Mutating a nanobody against a mycobacterial PASTA domain protein

The target was a PASTA domain-containing protein from Mycobacteriaceae.

Target sequence: MKNRIAVGTIVFGASFALTAPPAMAAPPTWTMPDIRGMNLAAAEKAFTAATEGSGVKLTPVNLFGPGVVINLTNWTVCSQSPRAGGTIRAKSQPAVGVNRPNKC

Starting nanobody (both chains are numbered sequentially): EVQLVESGGGLVQAGGSLRLSCAASGSISRIIASRWYRQAPGKQRELVASITSSGRTYYVDSVKGRFTISRDNAENTLYLQMNSLKPEDTAVYYCWDFISSDETSYYWGQGTQVTVSS

Co-folded model of the target and the binder:
Amino acid sequence: MKNRIAVGTIVFGASFALTAPPAMAAPPTWTMPDIRGMNLAAAEKAFTAATEGSGVKLTPVNLFGPGVVINLTNWTVCSQSPRAGGTIRAKSQPAVGVNRPNKC
Amino acid sequence: EVQLVESGGGLVQAGGSLRLSCAASGSISRIIASRWYRQAPGKQRELVASITSSGRTYYVDSVKGRFTISRDNAENTLYLQMNSLKPEDTAVYYCWDFISSDETSYYWGQGTQVTVSS
């Protein structure tokens, strides 16, 4: 998230103005790395580093069959959300579409 | 945000056909992939079919040859044509979209009931 202070409606002072925009505490945001084409295990490490160990989870989805993603080293990132350079917040639900190596 | 609404479910005799629709509305940027899942009572939700933005499809073996997934990108609508329906196809069917977003990357529909009688 951009560093702004959120405000509900509205209290001022100055001789005392009666409305304030919400004061926004600026919770941290992070930038989505470009992880397309990476081995999923490496992509998870890059994602964790980019989110500074915040606990935001990257959800892998096998878009090309029912195979469950268990061993991360067996998968390649084919697509991602957000896009590289996109914003990640604590409530974000980032995800990657994966397939077996060389199968994107 | 995005909402997915399924329709087209109902009661049908074995051997019959239904076409399910899933309309996506809201702030839709780019749909990366779409899926149909189903859940029979007391069972876990299972994948039925998927389609990617490039048009690649996947079907579980139990529906291959009988079901066809398709998408109308202009209308942001996902379809499942279900032919040669069997009682074991009875379930609530859910659509699922994977969408490029800084917020929520995937969305579920509310489900539509399909009941196939003997």
């Amino acid at each position: 998230m951009k560093n702004r202070i959120a405000v509900g409606t509205i209290v001022f002072g100055a001789s005392f103005a009666l409305t304030a925009p919400p004061a926004m505490a600026a919770p941290p945001t992070w930038t989505m790395p470009d992880i397309r084409g990476m081995n999923l295990a490496a992509a998870e490490k890059a994602f964790t580093a980019a989110t500074e160990g915040s606990g935001v989870k990257l959800t892998p989805v096998n878009l090309f069959g029912p195979g469950v993603v268990i061993n991360l080293t067996n998968w390649t990132v084919c697509s991602q959300s957000p896009r590289a350079g996109g914003t990640i917040r604590a409530k974000s639900q980032p995800a990657v579409g994966v397939n077996r190596p060389n199968k994107c | 945000e995005v909402q997915l609404v399924e329709s087209g479910g109902g009661l049908v005799q074995a051997g019959g056909s239904l076409r399910l629709s899933c309309a996506a509305s809201g702030s839709i940027s780019r749909i990366i992939a779409s899926r149909w899942y189903r859940q029979a009572p007391g069972k876990q939700r299972e994948l039925v079919a998927s389609i990617t933005s490039s048009g690649r499809t996947y079907y579980v073996d139990s529906v291959k040859g009988r079901f066809t997934i398709s998408r109308d990108n202009a209308e942001n609508t996902l379809y499942l044509q279900m032919n040669s329906l069997k009682p074991e196809d009875t379930a609530v069917y859910y659509c699922w979209d994977f969408i490029s977003s800084d917020e929520t990357s995937y969305y579920w529909g509310q489900g539509t009931q399909v009941t196939v009688s003997s």

All structures and binding effects described here were model predictions, and none should be taken as an experimental finding.

When T104L and S105K were made together in the nanobody's CDR3, binding was predicted to be much poorer than for the starting design, the first parent sequence. T104 had only grazed the target's Q93, but S105 had hydrogen bonded to the target's S81 and to the backbone of Q93. A long, charged lysine may have been a poor substitute for that small hydroxyl, though the variant could not be placed reliably on the target and neither mutation could be singled out.

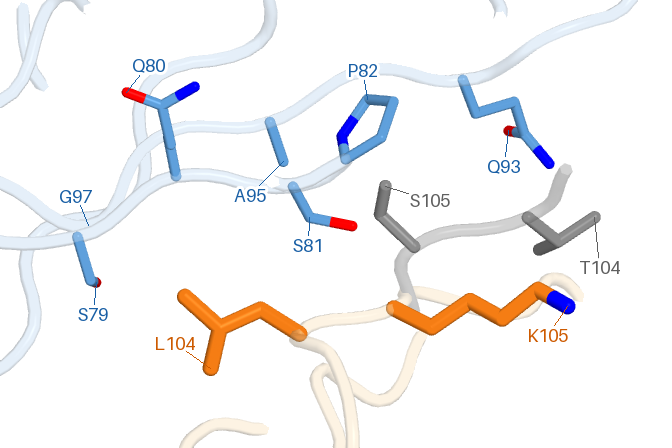
T104L and S105K near the target's S81, Q93 and A95, with old side chains in gray, new ones in orange and target residues in blue. Throughout, dashed lines are the polar contacts of just the one model drawn; the text goes by what most predictions agree on, which may be fewer bonds.

Given S100P and Y106H, both in CDR3, the model expected greatly diminished binding. S100 had sat loosely beside the target's S81 and R83, while Y106 had rested against its T59 and A95. Proline restricts the backbone, and histidine offers a smaller, more polar ring than tyrosine. Either could have mattered, but there was again no trustworthy bound structure to inspect.

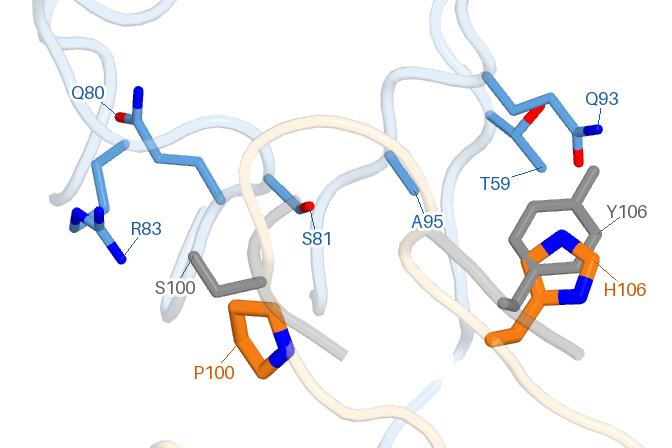
S100P and Y106H with the target's T59, S81, R83 and A95.

With Y58F in place in CDR2, the target was predicted to be engaged about as well as by the parent sequence. Both rings lay against the target loop formed by F64, G65 and P66, which suggested that the ring did the work and the hydroxyl added little. The parent sequence kept its tyrosine.

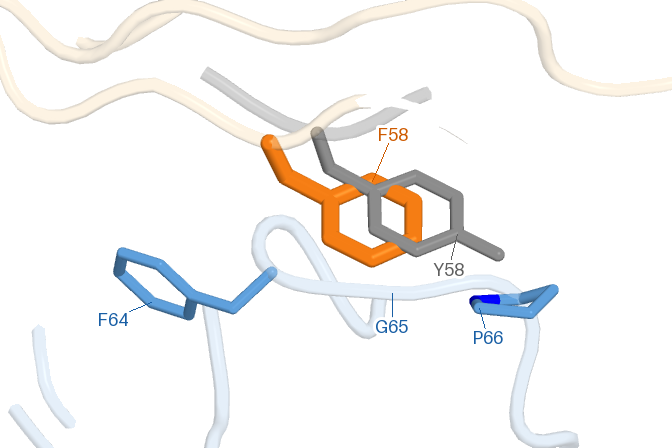
Y58F beside the target's F64, G65 and P66.

Next to the parent sequence, a variant with I32A in CDR1 and S101L in CDR3 came out much weaker in the prediction. I32 had lightly brushed the target's L63 and S79 to S81, and the backbone of S101 had hydrogen bonded to the target's S81. One mutation removed bulk and the other added it beside a close backbone contact. The model found no convincing way to dock this variant, so the cause stayed open.

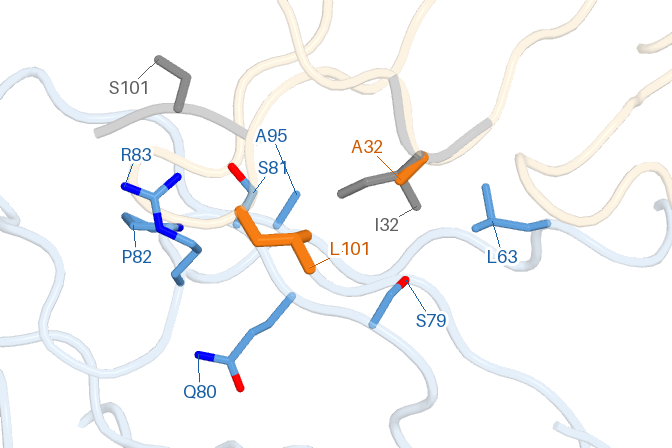
I32A and S101L, laid onto the parent sequence's pose, near the target's L63 and S79 to R83.

Introduced into CDR3, I99L and S100G were a predicted setback for binding. Residue 99 kept its backbone hydrogen bond to the target's S81, and residue 100 remained barely in contact with S81 and R83. The losses were elsewhere: the nanobody's D102 let go of the target's T87 and S92, and its R56 lost a hydrogen bond to the backbone of the target's C104. A more flexible glycine or a differently branched side chain might have shifted the loop.

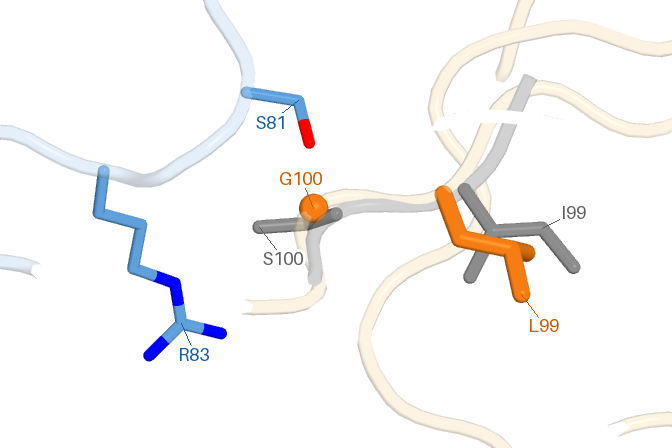
I99L and S100G near the target's S81 and R83.

The variant with T52S in CDR2 and S101T in CDR3 was modelled to bind far more weakly than the parent sequence. T52 had packed against the target's F64, whereas serine, one methyl group smaller, only skimmed L63. T101 preserved the backbone hydrogen bond to the target's S81, but the nanobody's D102, W96 and R56 lost contacts with the target's T87, L63 and C104, respectively. Even changes of a single methyl group apparently mattered, although their effects could not be separated.

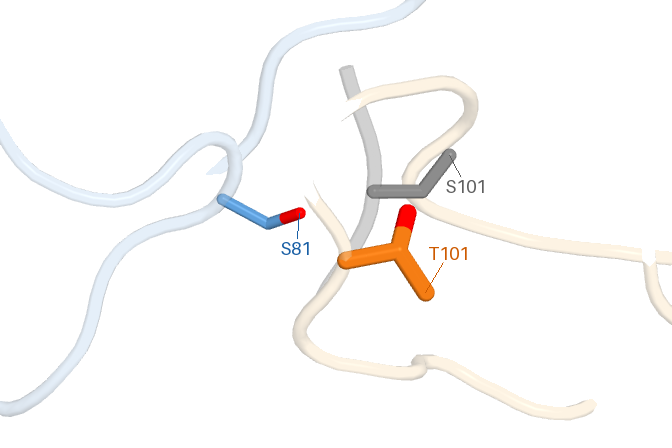
S101T beside the target's S81.

If R35W in CDR1 was combined with T104L in CDR3, binding was expected to be much poorer. R35 had donated a hydrogen bond to the backbone of the target's N62, a reach that a rigid tryptophan would struggle to reproduce. No dependable complex emerged. Since T104L had appeared in another variant with the same fate, R35W could not be blamed alone.

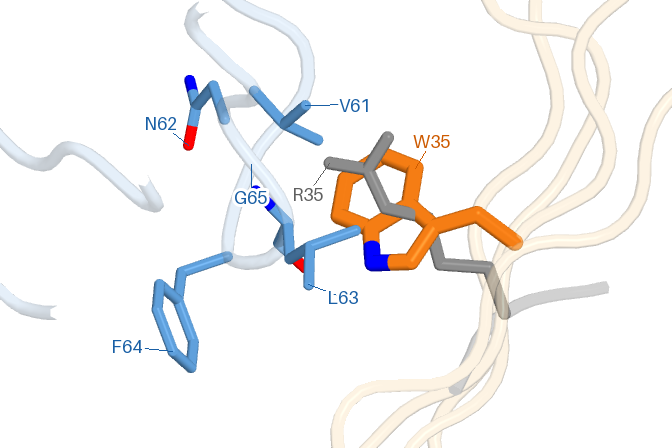
R35W near the target's V61, N62 and L63.

Given I99L and D102Y in CDR3, the model expected sharply diminished binding. Both positions kept their backbone hydrogen bonds, 99 to the target's S81 and 102 to its S92, but tyrosine lost the packing that aspartate had made against the target's T87. A large ring may have fitted poorly where a small acid had sat, though I99L could also have contributed.

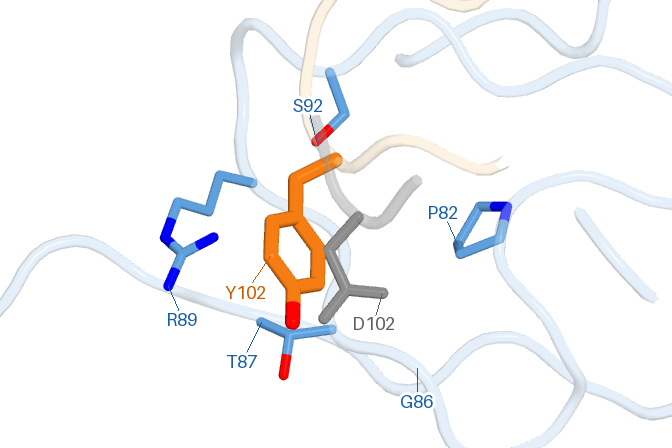
D102Y among the target's P82, G86, T87, R89 and S92.

With D102E alone, the target was predicted to be engaged better than by the parent sequence. Glutamate retained the packing against the target's T87 and the backbone hydrogen bond to S92, while adding contact with G86 and a hydrogen bond to the backbone of T87. The extra methylene probably let the same acidic group reach a partner that aspartate had fallen short of. This variant became the parent sequence.

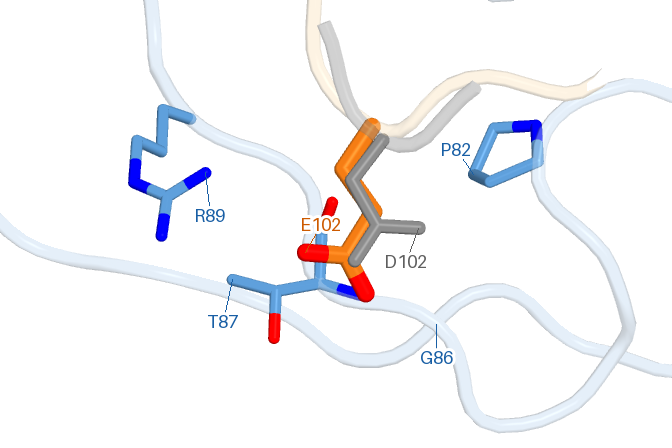
D102E beside the target's P82, G86, T87 and R89.

Compared with that new parent sequence, the CDR3 pair E103P and S105P gave much weaker predicted binding. P103 kept a backbone hydrogen bond with the target's Q93 but could not replace glutamate's salt bridge to R89. P105 traded serine's hydrogen bonds for packing against the target's Q93 and A95. The neighbouring E102 also lost its contacts with the target's G86 and S92, so two prolines this close together may have distorted the loop.

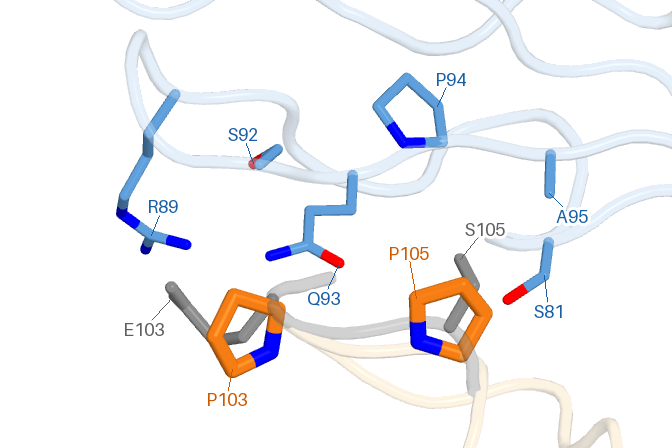
E103P and S105P near the target's S81, R89, Q93 and A95.

Introduced together, Y58K in CDR2 and E103Y in CDR3 were a large setback for modelled binding. Lysine hardly reached the target's F64, where the ring had covered F64, G65 and P66. Y103 leaned against the target's R89 and kept the backbone bond with Q93, but had no charge for a salt bridge. Both losses were plausible causes, and some added packing by the nanobody's L47 and F98 did not offset them.

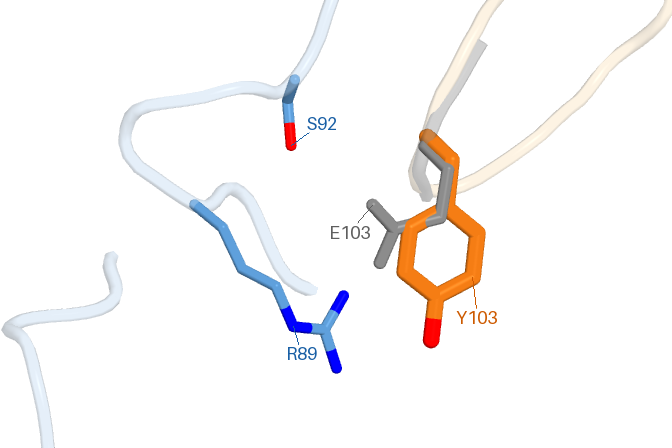
E103Y near the target's R89 and S92.

The S101V variant was predicted to bind far more weakly than the parent sequence. Its backbone hydrogen bond to the target's S81 survived, but next door E102 lost its hold on the target's G86 and S92. This single mutation showed that position 101 was sensitive in its own right. Leucine, threonine and valine had all accompanied large predicted losses, suggesting that this stretch of CDR3 needed a small side chain to seat properly.

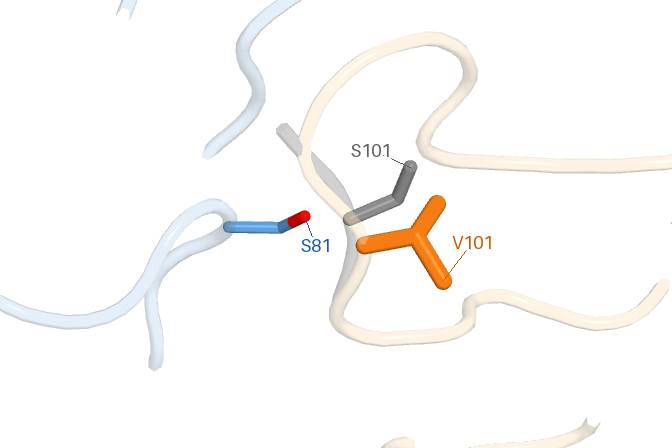
S101V beside the target's S81.

When I32A in CDR1 was paired with T52V in CDR2, binding was likely to be much poorer, according to the model. Alanine kept only a faint contact with the target's S79, while valine still packed against F64. A few contacts appeared elsewhere, but the nanobody's I99 lost its backbone bond to the target's S81, and E103 lost its salt bridge to R89. The isoleucine may have helped to position CDR3, or the threonine's hydroxyl may have had a structural role.

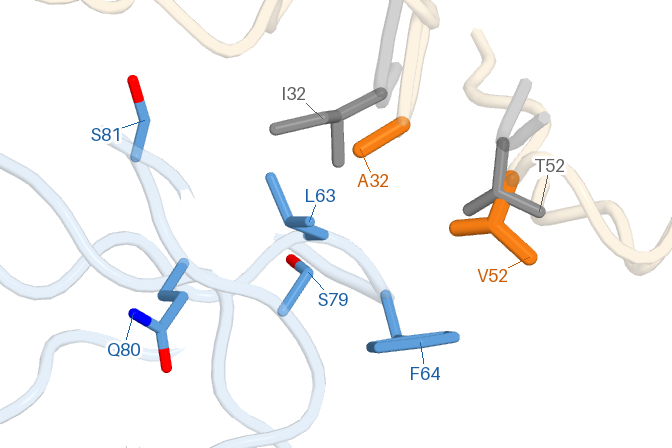
I32A and T52V near the target's L63, F64 and S79 to S81.

Given S100H and S105P in CDR3, the model expected improved binding. Where S100 had only hovered near the target, histidine hydrogen bonded to the backbone of Q80 and packed against R83. P105 gave up serine's hydrogen bonds and rested on the target's Q93. The nanobody's Y106 gained contact with the target's V61, although the salt bridge from E103 to the target's R89 dropped out.

Neither mutation had been tested alone, but proline could evidently be accommodated at 105, so the earlier double proline result probably owed more to E103P or to the pairing. Both mutations joined D102E in the parent sequence.

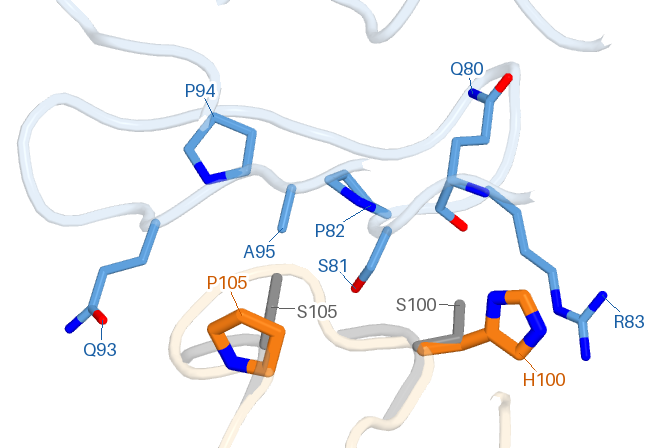
S100H and S105P with the target's Q80, R83, Q93 and A95.

With A33L in CDR1 and Y106F in CDR3, the target was predicted to be engaged better than by the parent sequence. L33 met the target's L63, as alanine had, but with a larger hydrophobic side chain. F106 covered the target's T59 as well as the V61 and A95 that tyrosine had touched. Nearby, the nanobody's F98 moved from the target's L63 to V61, and I32 settled against the target's S79, while R56 lost its bond to the target's C104. A better fit to this largely nonpolar patch was a reasonable explanation for the pair, and both were carried forward.

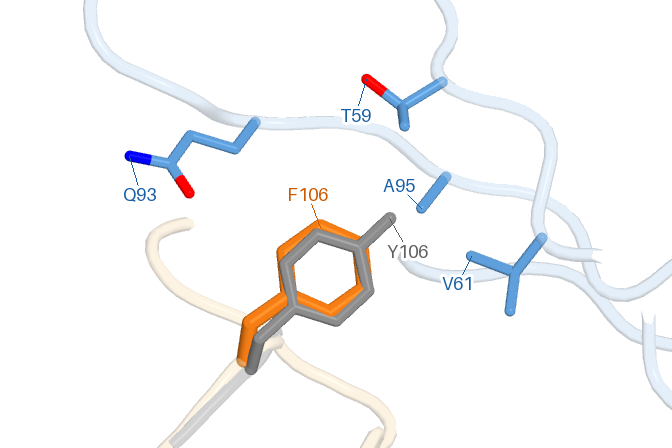
Y106F against the target's T59, V61 and A95.

Against the updated parent sequence, L33I in CDR1 with F106D in CDR3 was computed to be much weaker. Isoleucine still packed against the target's L63, but aspartate made no lasting contact where phenylalanine had covered T59, V61 and A95. Putting a short, charged side chain over that patch seemed the likelier problem, though L33I was not tested separately.

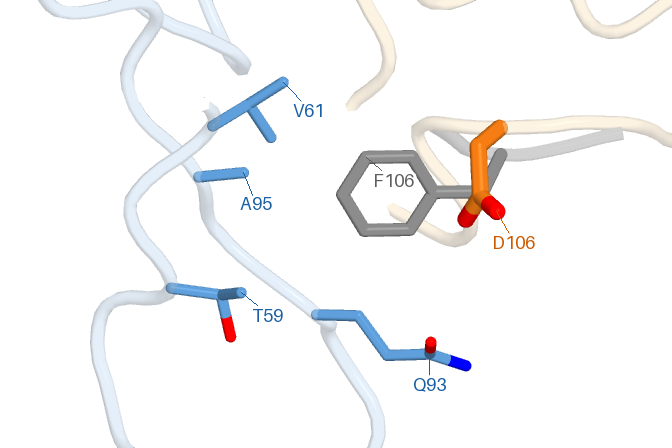
F106D near the target's T59, V61 and A95.

Introduced on its own, F106R was a setback for predicted binding. Arginine still reached the target's T59 but lost V61 and A95. Along with the histidine and aspartate variants, this suggested that the patch preferred a large, hydrophobic ring.

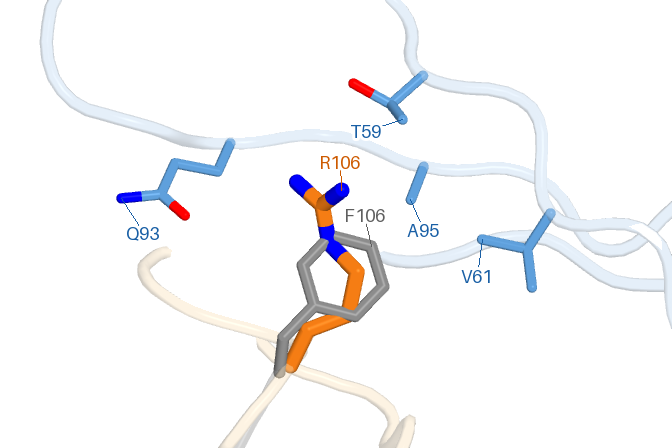
F106R near the target's T59, V61 and A95.

The best design overall therefore carried A33L, S100H, D102E, S105P and Y106F. It was predicted to bind far better than the starting nanobody, with a confidently modelled interface in which the salt bridge from E103 to the target's R89 was present again.

Final sequence: EVQLVESGGGLVQAGGSLRLSCAASGSISRIILSRWYRQAPGKQRELVASITSSGRTYYVDSVKGRFTISRDNAENTLYLQMNSLKPEDTAVYYCWDFIHSEETPFYWGQGTQVTVSS

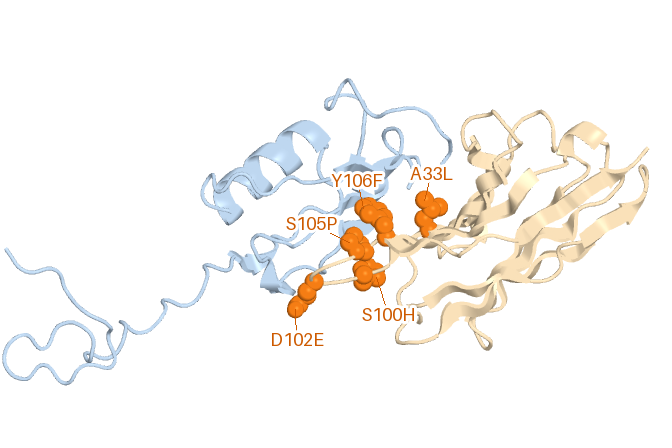
The final complex, with the target in pale blue, the nanobody in pale orange and the side chains that differ from the start as orange spheres.

The predictions favored a binder that covered the target's nonpolar surface with hydrophobic side chains. In the nanobody, that meant F98 and F106 over the target's V61 and A95, L33 against its L63, and L47 with either tyrosine or phenylalanine at 58 along its F64 to P66 loop.

They also favored a precisely seated CDR3, with the backbones of 99, 101, 102 and 103 hydrogen bonded to the target's S81, S92 and Q93. The preferred side chains were serine at 101, glutamate at 102 to reach the target's T87, and glutamate at 103 opposite its R89. Histidine at 100 and proline at 105 were favored as a pair.

The clearest things to avoid, in these predictions, were a bulkier residue at 101 and a charged one at 106. Variants that replaced the nanobody's I32, R35, T52, I99, E103 or T104, or removed the ring at 58, also fared poorly, but always alongside a second mutation, so those warnings were less certain.